Designing a nanobody against a plasmid stabilization protein

The surface covered by the nanobody comprised a short strand near the target's N-terminus and the faces of two helices, where aromatic and aliphatic side chains lay between acidic ones. The target was a plasmid stabilization protein from unclassified Xanthomonadales, and the sequence used may represent one domain of it. All structures and binding outcomes described here were computed, not measured.

Target sequence: MKIEFHPEAFQEYEATISFYEGRQAGLGTRFFATVEAALDSILESSDRWPFLEADVRRRLVRVFPYAVLYTVEPKAIVVVAIMHCHQAPGYWRSRVAS

Starting nanobody sequence: QVQLQESGGGLVQAGGSLRLSCAASGRTISDYNMGWFRQAPGKEREFVAAVIGSIGFTYNADSVKGRFTISRDNAKNTVSLQMNSLKPEDTAVYYCAAGLNSALRPSSYDYWGQGTQVTVSS

The predicted pose of the binder on its target:
Amino acid sequence: MKIEFHPEAFQEYEATISFYEGRQAGLGTRFFATVEAALDSILESSDRWPFLEADVRRRLVRVFPYAVLYTVEPKAIVVVAIMHCHQAPGYWRSRVAS
Amino acid sequence: QVQLQESGGGLVQAGGSLRLSCAASGRTISDYNMGWFRQAPGKEREFVAAVIGSIGFTYNADSVKGRFTISRDNAKNTVSLQMNSLKPEDTAVYYCAAGLNSALRPSSYDYWGQGTQVTVSS
Repeated sequence: MKIEFHPEAFQEYEATISFYEGRQAGLGTRFFATVEAALDSILESSDRWPFLEADVRRRLVRVFPYAVLYTVEPKAIVVVAIMHCHQAPGYWRSRVAS
Repeated sequence: QVQLQESGGGLVQAGGSLRLSCAASGRTISDYNMGWFRQAPGKEREFVAAVIGSIGFTYNADSVKGRFTISRDNAKNTVSLQMNSLKPEDTAVYYCAAGLNSALRPSSYDYWGQGTQVTVSS
């Protein structure tokens, strides 16, 4: 089982790392480490975290106001968003509809 | 397709330095996550360092933090690993890798070089 990012989810990840690093040196690294820990927990137990809607699950990121939104596919965990808690609900829906 | 070729490995005494280079061809690496991994005999391949995405964010494994520095040169389409304060425990085959996904797991990388041997004598 591997991690795959939707391209727009990875762009969000990059942008947020840059945002936090610009706020304080080292904060982007802490955000990165915390998200990677959440990804490891999802890989360990992909069905542990609740559904947000349809087949999309949500894992809250520790310390930071973000969540990892993901789906479980046969050979991969697909990250569909690194979502700030104040984002509009469902802005990510086009990333799973195709 | 991305092809990767490592260079710069060799024999060095403990406390010494080496600079590994990875030349990429086929595609521009500016949007790729580029990583260095290493594998010692009888051990699993382990993460060393990565430069992530177009923003150029870098992350190092704890075992090499403060000693190794990854850098990317988009104009030369290369990624490098400056290795300082080398220890015998750093002895391994070092691999360059490229991928579009998460940075820390070998399974997230799609393209791999052939490897370059680094040997650190005490």

Residues were numbered sequentially along each chain, not by an antibody scheme. In the starting model, N33 of the binder's CDR1 rested on target F10. From CDR2, I52, I55, F57 and Y59 spread over target F10, E14, I17, T29 and F32, while S54 and I55 made backbone hydrogen bonds to target E14. CDR3 reached from the target's strand to its F32 and E36, and binder R105 formed salt bridges with target E36 and D40.

Each design changed the running best, initially the starting nanobody, and was compared with it. Changes were carried forward only when the prediction improved.

Binding with N33G, in CDR1, was predicted to hold. Glycine has no side chain, and the position lost its contact with target F10. Binder N101 now lay against that ring and R105 reached target I3 and L39, although I55 lost its hydrogen bond to target E14. These shifts may have offset one another, and the asparagine appeared dispensable. The starting nanobody remained the running best.

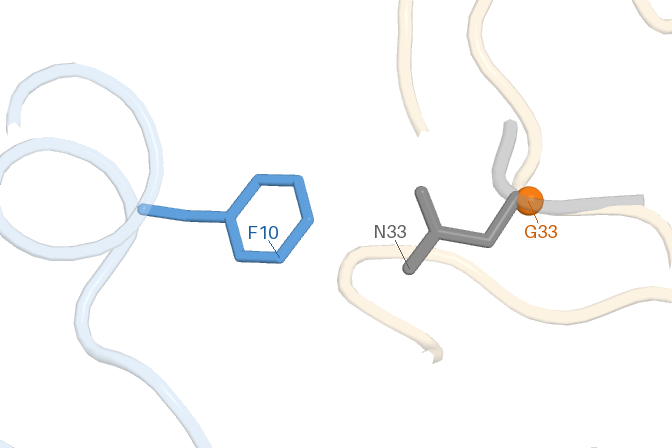
N33G is shown near target F10, with the old side chain in gray, the new one in orange and target residues in blue. Throughout, dashed lines are the polar contacts of just the one model drawn; the discussion ignores those that don't recur across predictions.

Binding to the target under N101L+L104P, both in CDR3, was predicted to be impaired. Leucine at 101 still lay against target E4 but lacked the asparagine's hydrogen bond to the backbone of target F5. Proline at 104 kept the contacts with target F32 and E36, though its ring restricts the backbone. Either the missing bond or a stiffened loop could have been responsible.

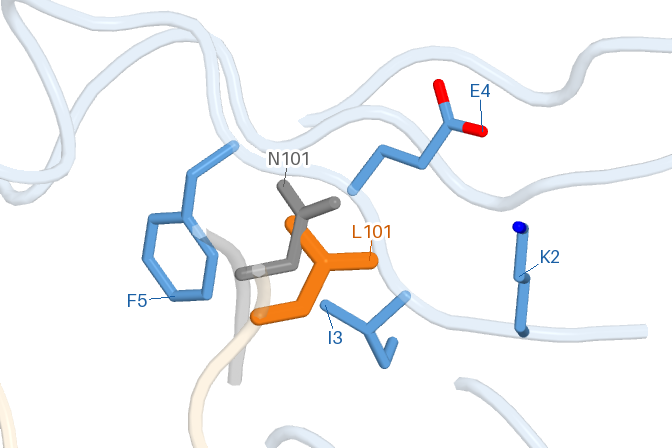
N101L is shown with target K2, I3, E4 and F5.

The model suggested that I55Y+Y59R, both in CDR2, left affinity for the target far lower than before. Binder I55 had lain against target E14 and I17, and Y59 against T29 and F32. The new complex could not be placed reliably, so its contacts were unknown. A bulky ring at 55 or a charge beside target F32 might each have disturbed this largely nonpolar patch.

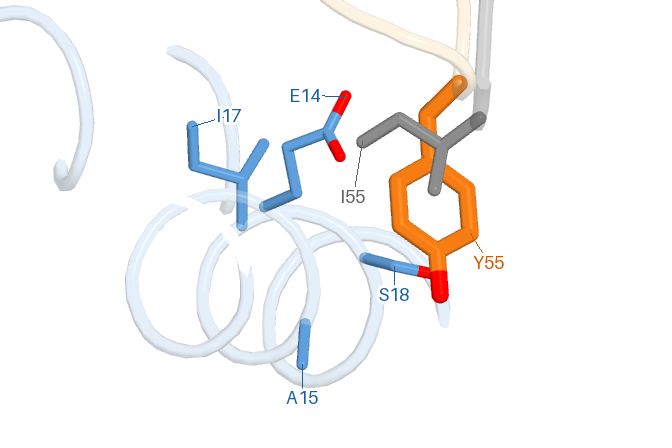
I55Y is shown with target E14, A15, I17 and S18.

Binding with N33A+S102R was predicted to worsen. Alanine at 33 made no lasting contact with target F10. In CDR3, S102 had touched target I3 and hydrogen-bonded to E36, whereas the much longer arginine lay against F10 instead. Because glycine at 33 had been tolerated, the arginine was the likelier cause, although it was not tested alone.

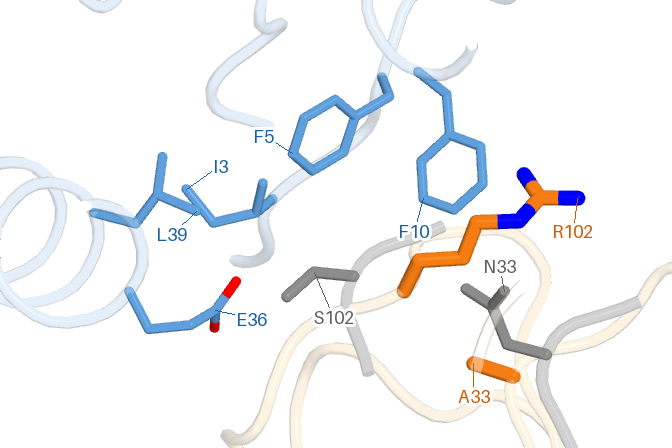
N33A+S102R is shown with target I3, F5, F10, E36 and L39.

Binding to the target under N101Y+S102T was predicted to be improved. Tyrosine at 101 gave up the asparagine's contact with target E4 and hydrogen bond to F5, and settled against target F5, P7 and F10. Threonine at 102 only grazed target F10, without the serine's bond to E36. A broad ring suits a surface of proline and phenylalanine, so added nonpolar contact plausibly outweighed the lost bonds, but the two changes could not be credited separately. This design became the running best.

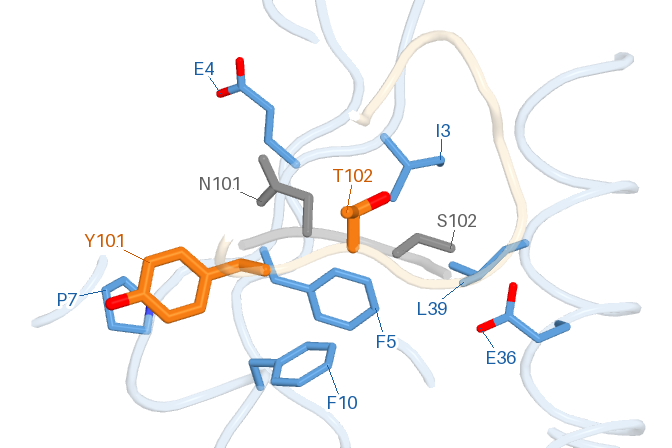
N101Y+S102T is shown with target I3, E4, F5, P7, F10, E36 and L39.

The model suggested that N33D+Y101D left affinity lower than before. Aspartate at 33 scarcely reached target F10, and aspartate at 101 kept F10 but lost the tyrosine's hold on target F5 and P7. Small charged groups are costly to remove from water and cover little of a nonpolar surface, which probably counted against this pair.

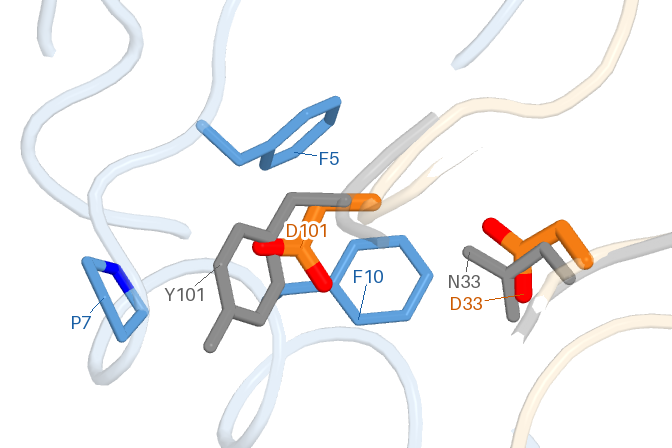
N33D+Y101D is shown with target F5, P7 and F10.

Binding with S54L+Y101D was predicted to worsen. Leucine at 54, in CDR2, kept the backbone hydrogen bond to target E14. Aspartate at 101 behaved like the original asparagine, lying against target E4 and bonding to the backbone of F5, while the contacts with P7 and F10 disappeared. Both designs containing Y101D had thus fallen behind, consistent with a useful role for the ring, though each carried a second change.

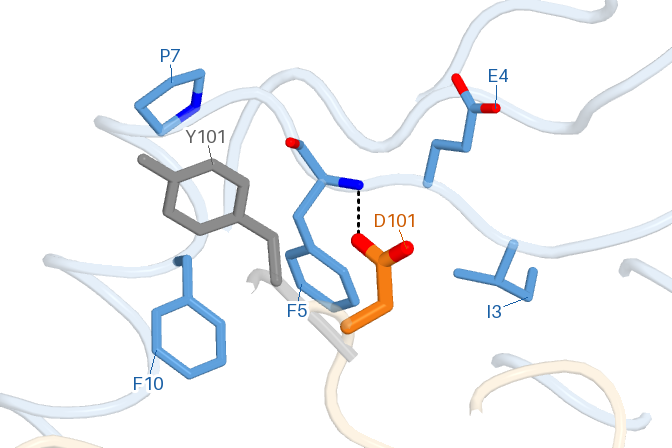
Y101D is shown with target I3, E4, F5, P7 and F10.

Binding to the target under S107P+S108D, late in CDR3, was predicted to be preserved. Serine at 107 had only brushed target M1 and K2, and proline still brushed K2. Aspartate at 108 retained the serine's hydrogen bond to the backbone of target I3 and also leaned on that residue. This edge of the interface seemed permissive while the bond survived. The running best was unchanged.

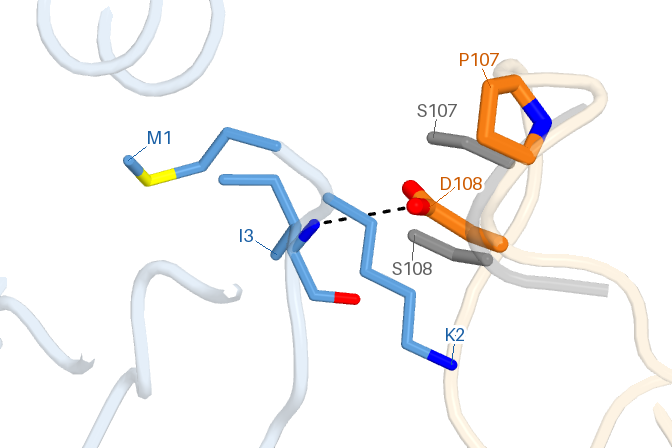
S107P+S108D is shown with target M1, K2 and I3.

The model suggested that I52T, in CDR2, left affinity lower than before. Isoleucine had rested against target F10 and F32, whereas the smaller, more polar threonine reached neither and only grazed E14. Binder S54 also lost its bond to target E14, and a new bond from Y101 to the backbone of target F5 did not make up the difference. This single change suggested that position 52 needed enough hydrocarbon to reach the target's aromatic rings.

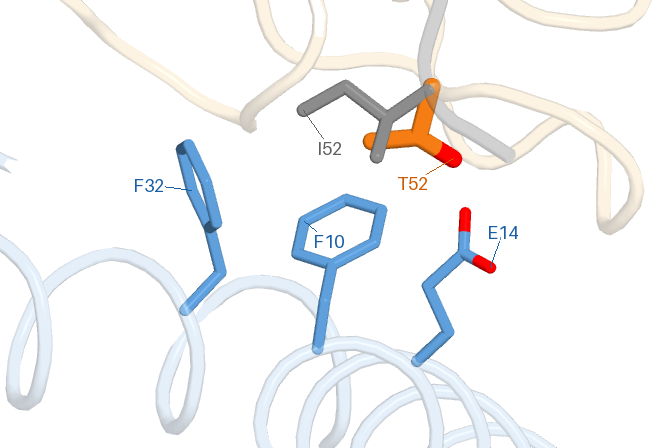
I52T is shown with target F10, E14 and F32.

Binding with L104V, in CDR3, was predicted to improve. The shorter valine stayed on target F32 but no longer pressed against E36 in this model, and binder S54 lost its backbone bond to target E14. The contacts did not explain the gain, though a compact nonpolar side chain may have fitted the loop more easily. L104V joined N101Y+S102T in the running best.

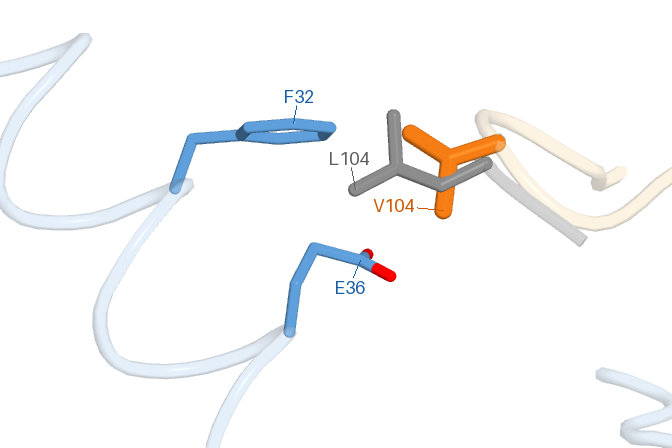
L104V is shown with target F32 and E36.

Binding to the target under G99D+A103P, both in CDR3, was predicted to be severely impaired. Position 99 made no lasting target contact as glycine or aspartate, and proline at 103 lay on target F32 as alanine had. Binder S54 even regained its bond to target E14. The contacts gave no reason for the drop, but either replacing a flexible glycine or introducing a rigid proline could have strained the loop.

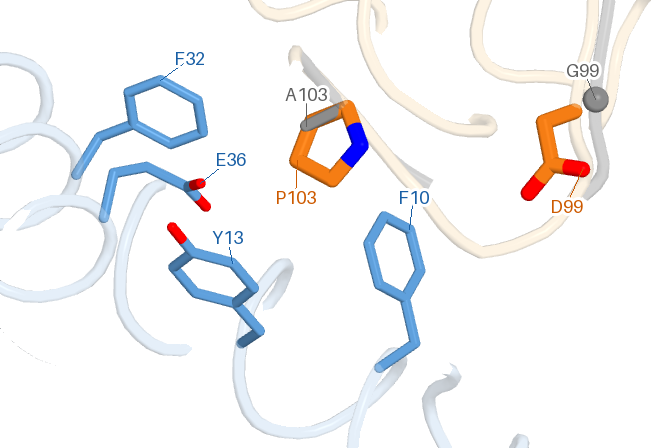
G99D+A103P is shown with target F10, Y13, F32 and E36.

The model suggested that A103P alone left affinity far lower than before. The contact with target F32 again persisted, yet proline was sufficient for a large loss without G99D. Proline lacks a backbone amide hydrogen and allows few backbone angles, so the likely difficulty was the shape it imposed on CDR3, or its extra bulk in a close fit.

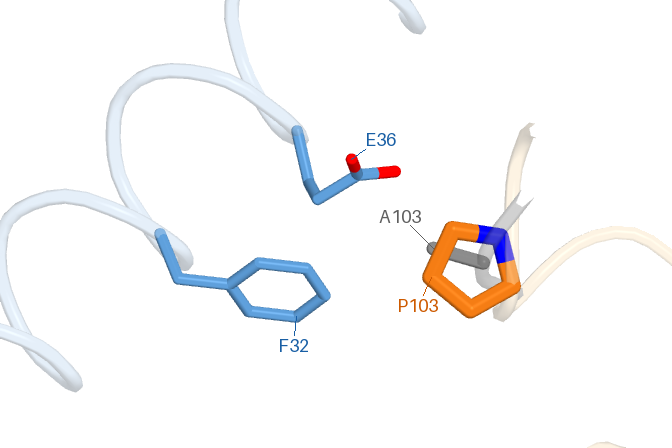
A103P is shown with target F32 and E36.

Binding with A103P+P106R was predicted to worsen greatly. Position 106 had no stable contact with the target before or after, and proline at 103 remained on target F32. Binder T102 gained target F5, but N33 left F10 and Y101 left both P7 and F10. Removing the nearby proline therefore did not compensate for the new one, and the loop appeared to have shifted.

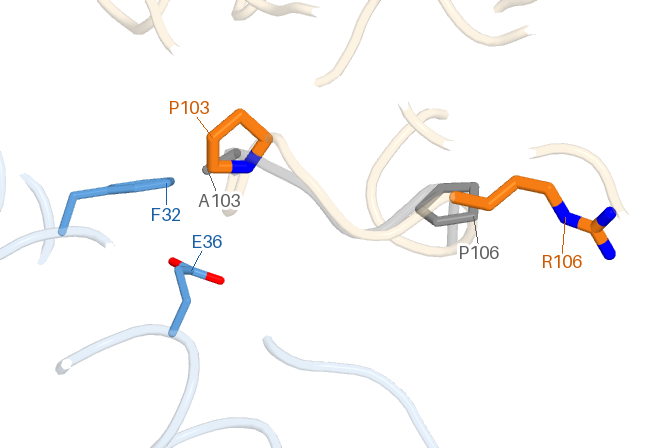
A103P+P106R is shown with target F32 and E36.

Binding to the target under G53N+S108V was predicted to be severely impaired. In CDR2, glycine at 53 had grazed target E14, and asparagine made no lasting contact. Valine at 108, which has no polar side-chain group, lost the hydrogen bond to the backbone of target I3. Binder N33 and I52 left target F10, and Y101 left P7, despite new contacts with target E14, G28 and F5. The missing bond, a distorted CDR2 or both may have been responsible.

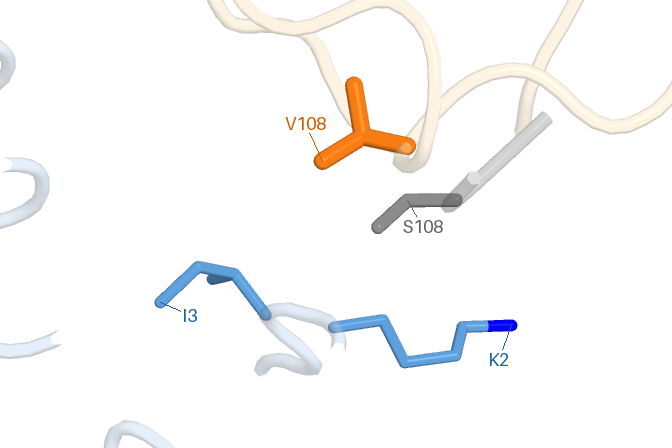
S108V is shown with target K2 and I3.

The model suggested that S54K+F57M, both in CDR2, left affinity lower than before. Lysine at 54 made a backbone hydrogen bond to target E14, which serine had only grazed, but no salt bridge appeared. Methionine at 57 kept target I17 and F32 but lost T29, while binder Y59 gained target A33. A flexible chain may have covered the patch less well than a flat ring, although the lysine could also have contributed.

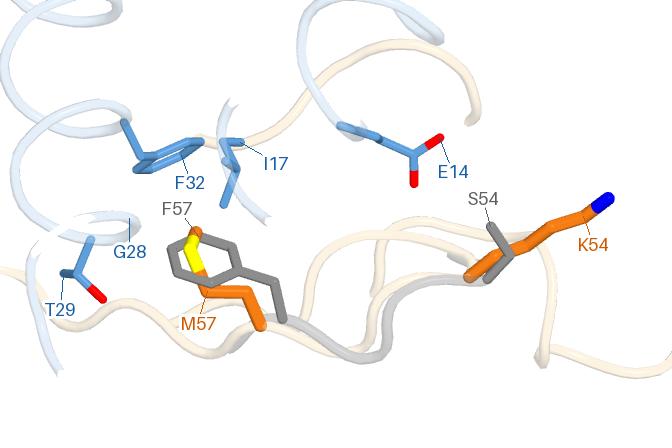
S54K+F57M is shown with target E14, I17, G28, T29 and F32.

Binding with Y32D+T102S was predicted to worsen greatly. Binder position 32, in CDR1, had no lasting target contact as either residue, and serine at 102 lost the threonine's light touch on target F10. Binder N33 also left F10, and R105 lost its bond to the backbone of target E36, while S54 regained its bond to target E14. So little changed directly at the two sites that an indirect effect seemed likely, perhaps lost support for the loops from the tyrosine.

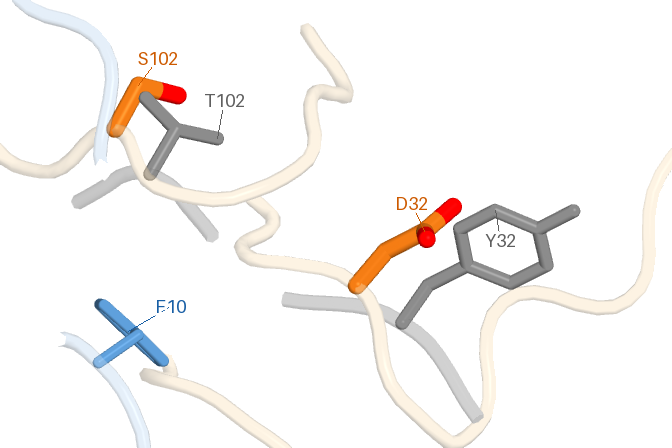
Y32D+T102S is shown with target F10.

Binding to the target under I52L+S54N, both in CDR2, was predicted to be improved. Leucine at 52 kept the contact with target F10 and, unlike the earlier threonine, preserved a large nonpolar side chain. Asparagine at 54 lay against target E14 and hydrogen-bonded to it, where serine had barely reached. An amide is a good donor for a carboxylate, which offered a plausible explanation, although neither change was tested alone. Both entered the running best.

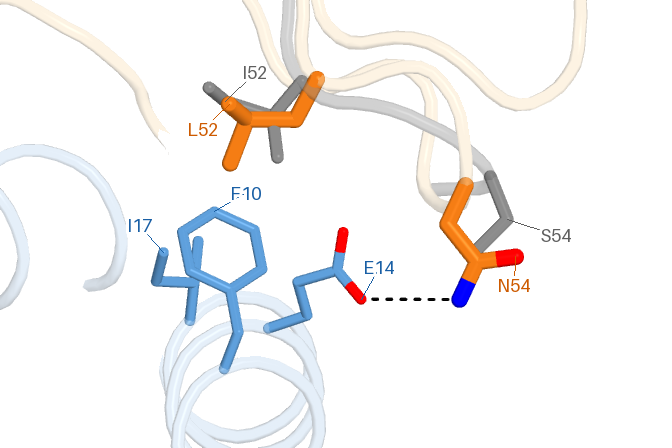
I52L+S54N is shown with target F10, E14 and I17.

The model suggested that A103P, made in this new running best, left affinity far lower than before. Proline still lay on target F32, and binder Y101 gained a contact with target F5. The contacts again failed to explain the loss, and the altered CDR2 evidently did not relieve whatever strain the proline introduced.

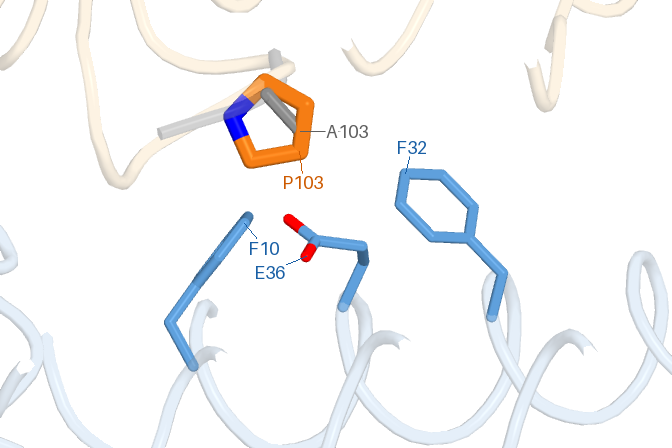
A103P is shown with target F10, F32 and E36.

Binding with L100Q+A103P was predicted to worsen greatly. In CDR3, leucine at 100 had made no lasting target contact, and glutamine only brushed target F10. Proline kept its place on target F32, but binder L52 lost F10 and Y101 exchanged P7 for F5. Since A103P alone had caused a large drop, little could be concluded about the glutamine.

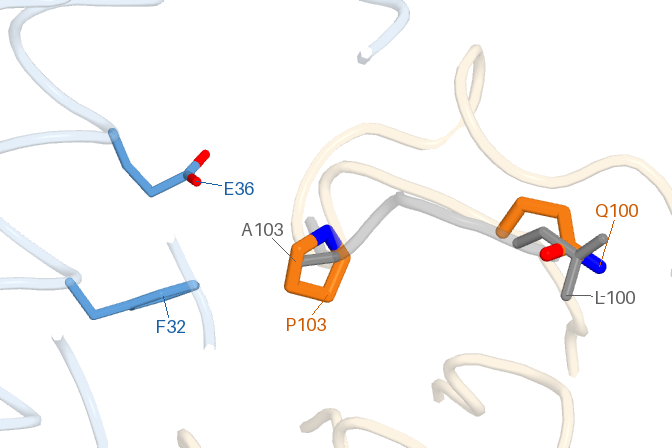
L100Q+A103P is shown with target F32 and E36.

The best design overall carried I52L+S54N+N101Y+S102T+L104V. It was predicted to bind far better than the starting nanobody, and its interface was modelled with confidence.

Final nanobody sequence: QVQLQESGGGLVQAGGSLRLSCAASGRTISDYNMGWFRQAPGKEREFVAAVLGNIGFTYNADSVKGRFTISRDNAKNTVSLQMNSLKPEDTAVYYCAAGLYTAVRPSSYDYWGQGTQVTVSS

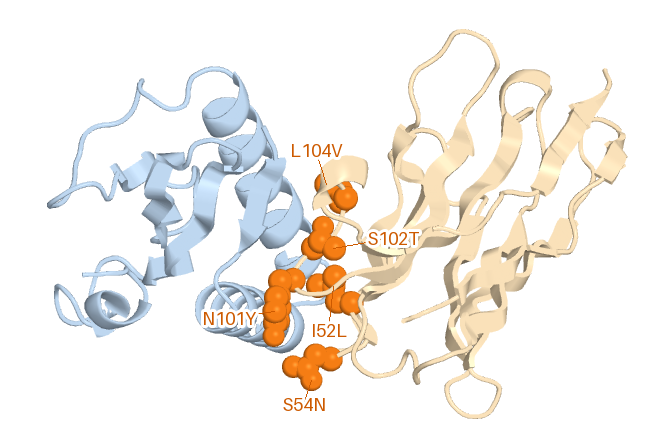
The whole final complex is shown with the target in pale blue, the binder in pale orange and the side chains that differ from the start as orange spheres.

Taken together, the predictions favored a binder that covered the target's F10 and F32 with well-fitted nonpolar side chains. They favored leucine or isoleucine over threonine at binder position 52, a small alanine at 103 and valine over leucine at 104. Tyrosine at 101, against target P7 and F10, was favored together with threonine at 102. Binder I55, F57 and Y59 extended the cover across target I17, T29 and F32, and the paired changes that replaced them fared worse.

Around this center, the favored design placed polar partners: asparagine at 54 for target E14, serine at 108 for the backbone of target I3, and arginine at 105 for target E36 and D40, although that arginine was never varied. Glycine at 33 and the pair S107P+S108D were tolerated without predicted gain.

The predictions argued most clearly against proline at 103 and against a small polar residue at 52. With less certainty, because the changes came in pairs, they disfavored aspartate at 101, arginine at 102, a nonpolar residue at 108, and replacement of binder Y32 or G53, which barely met the target if at all but may have held the loops in shape.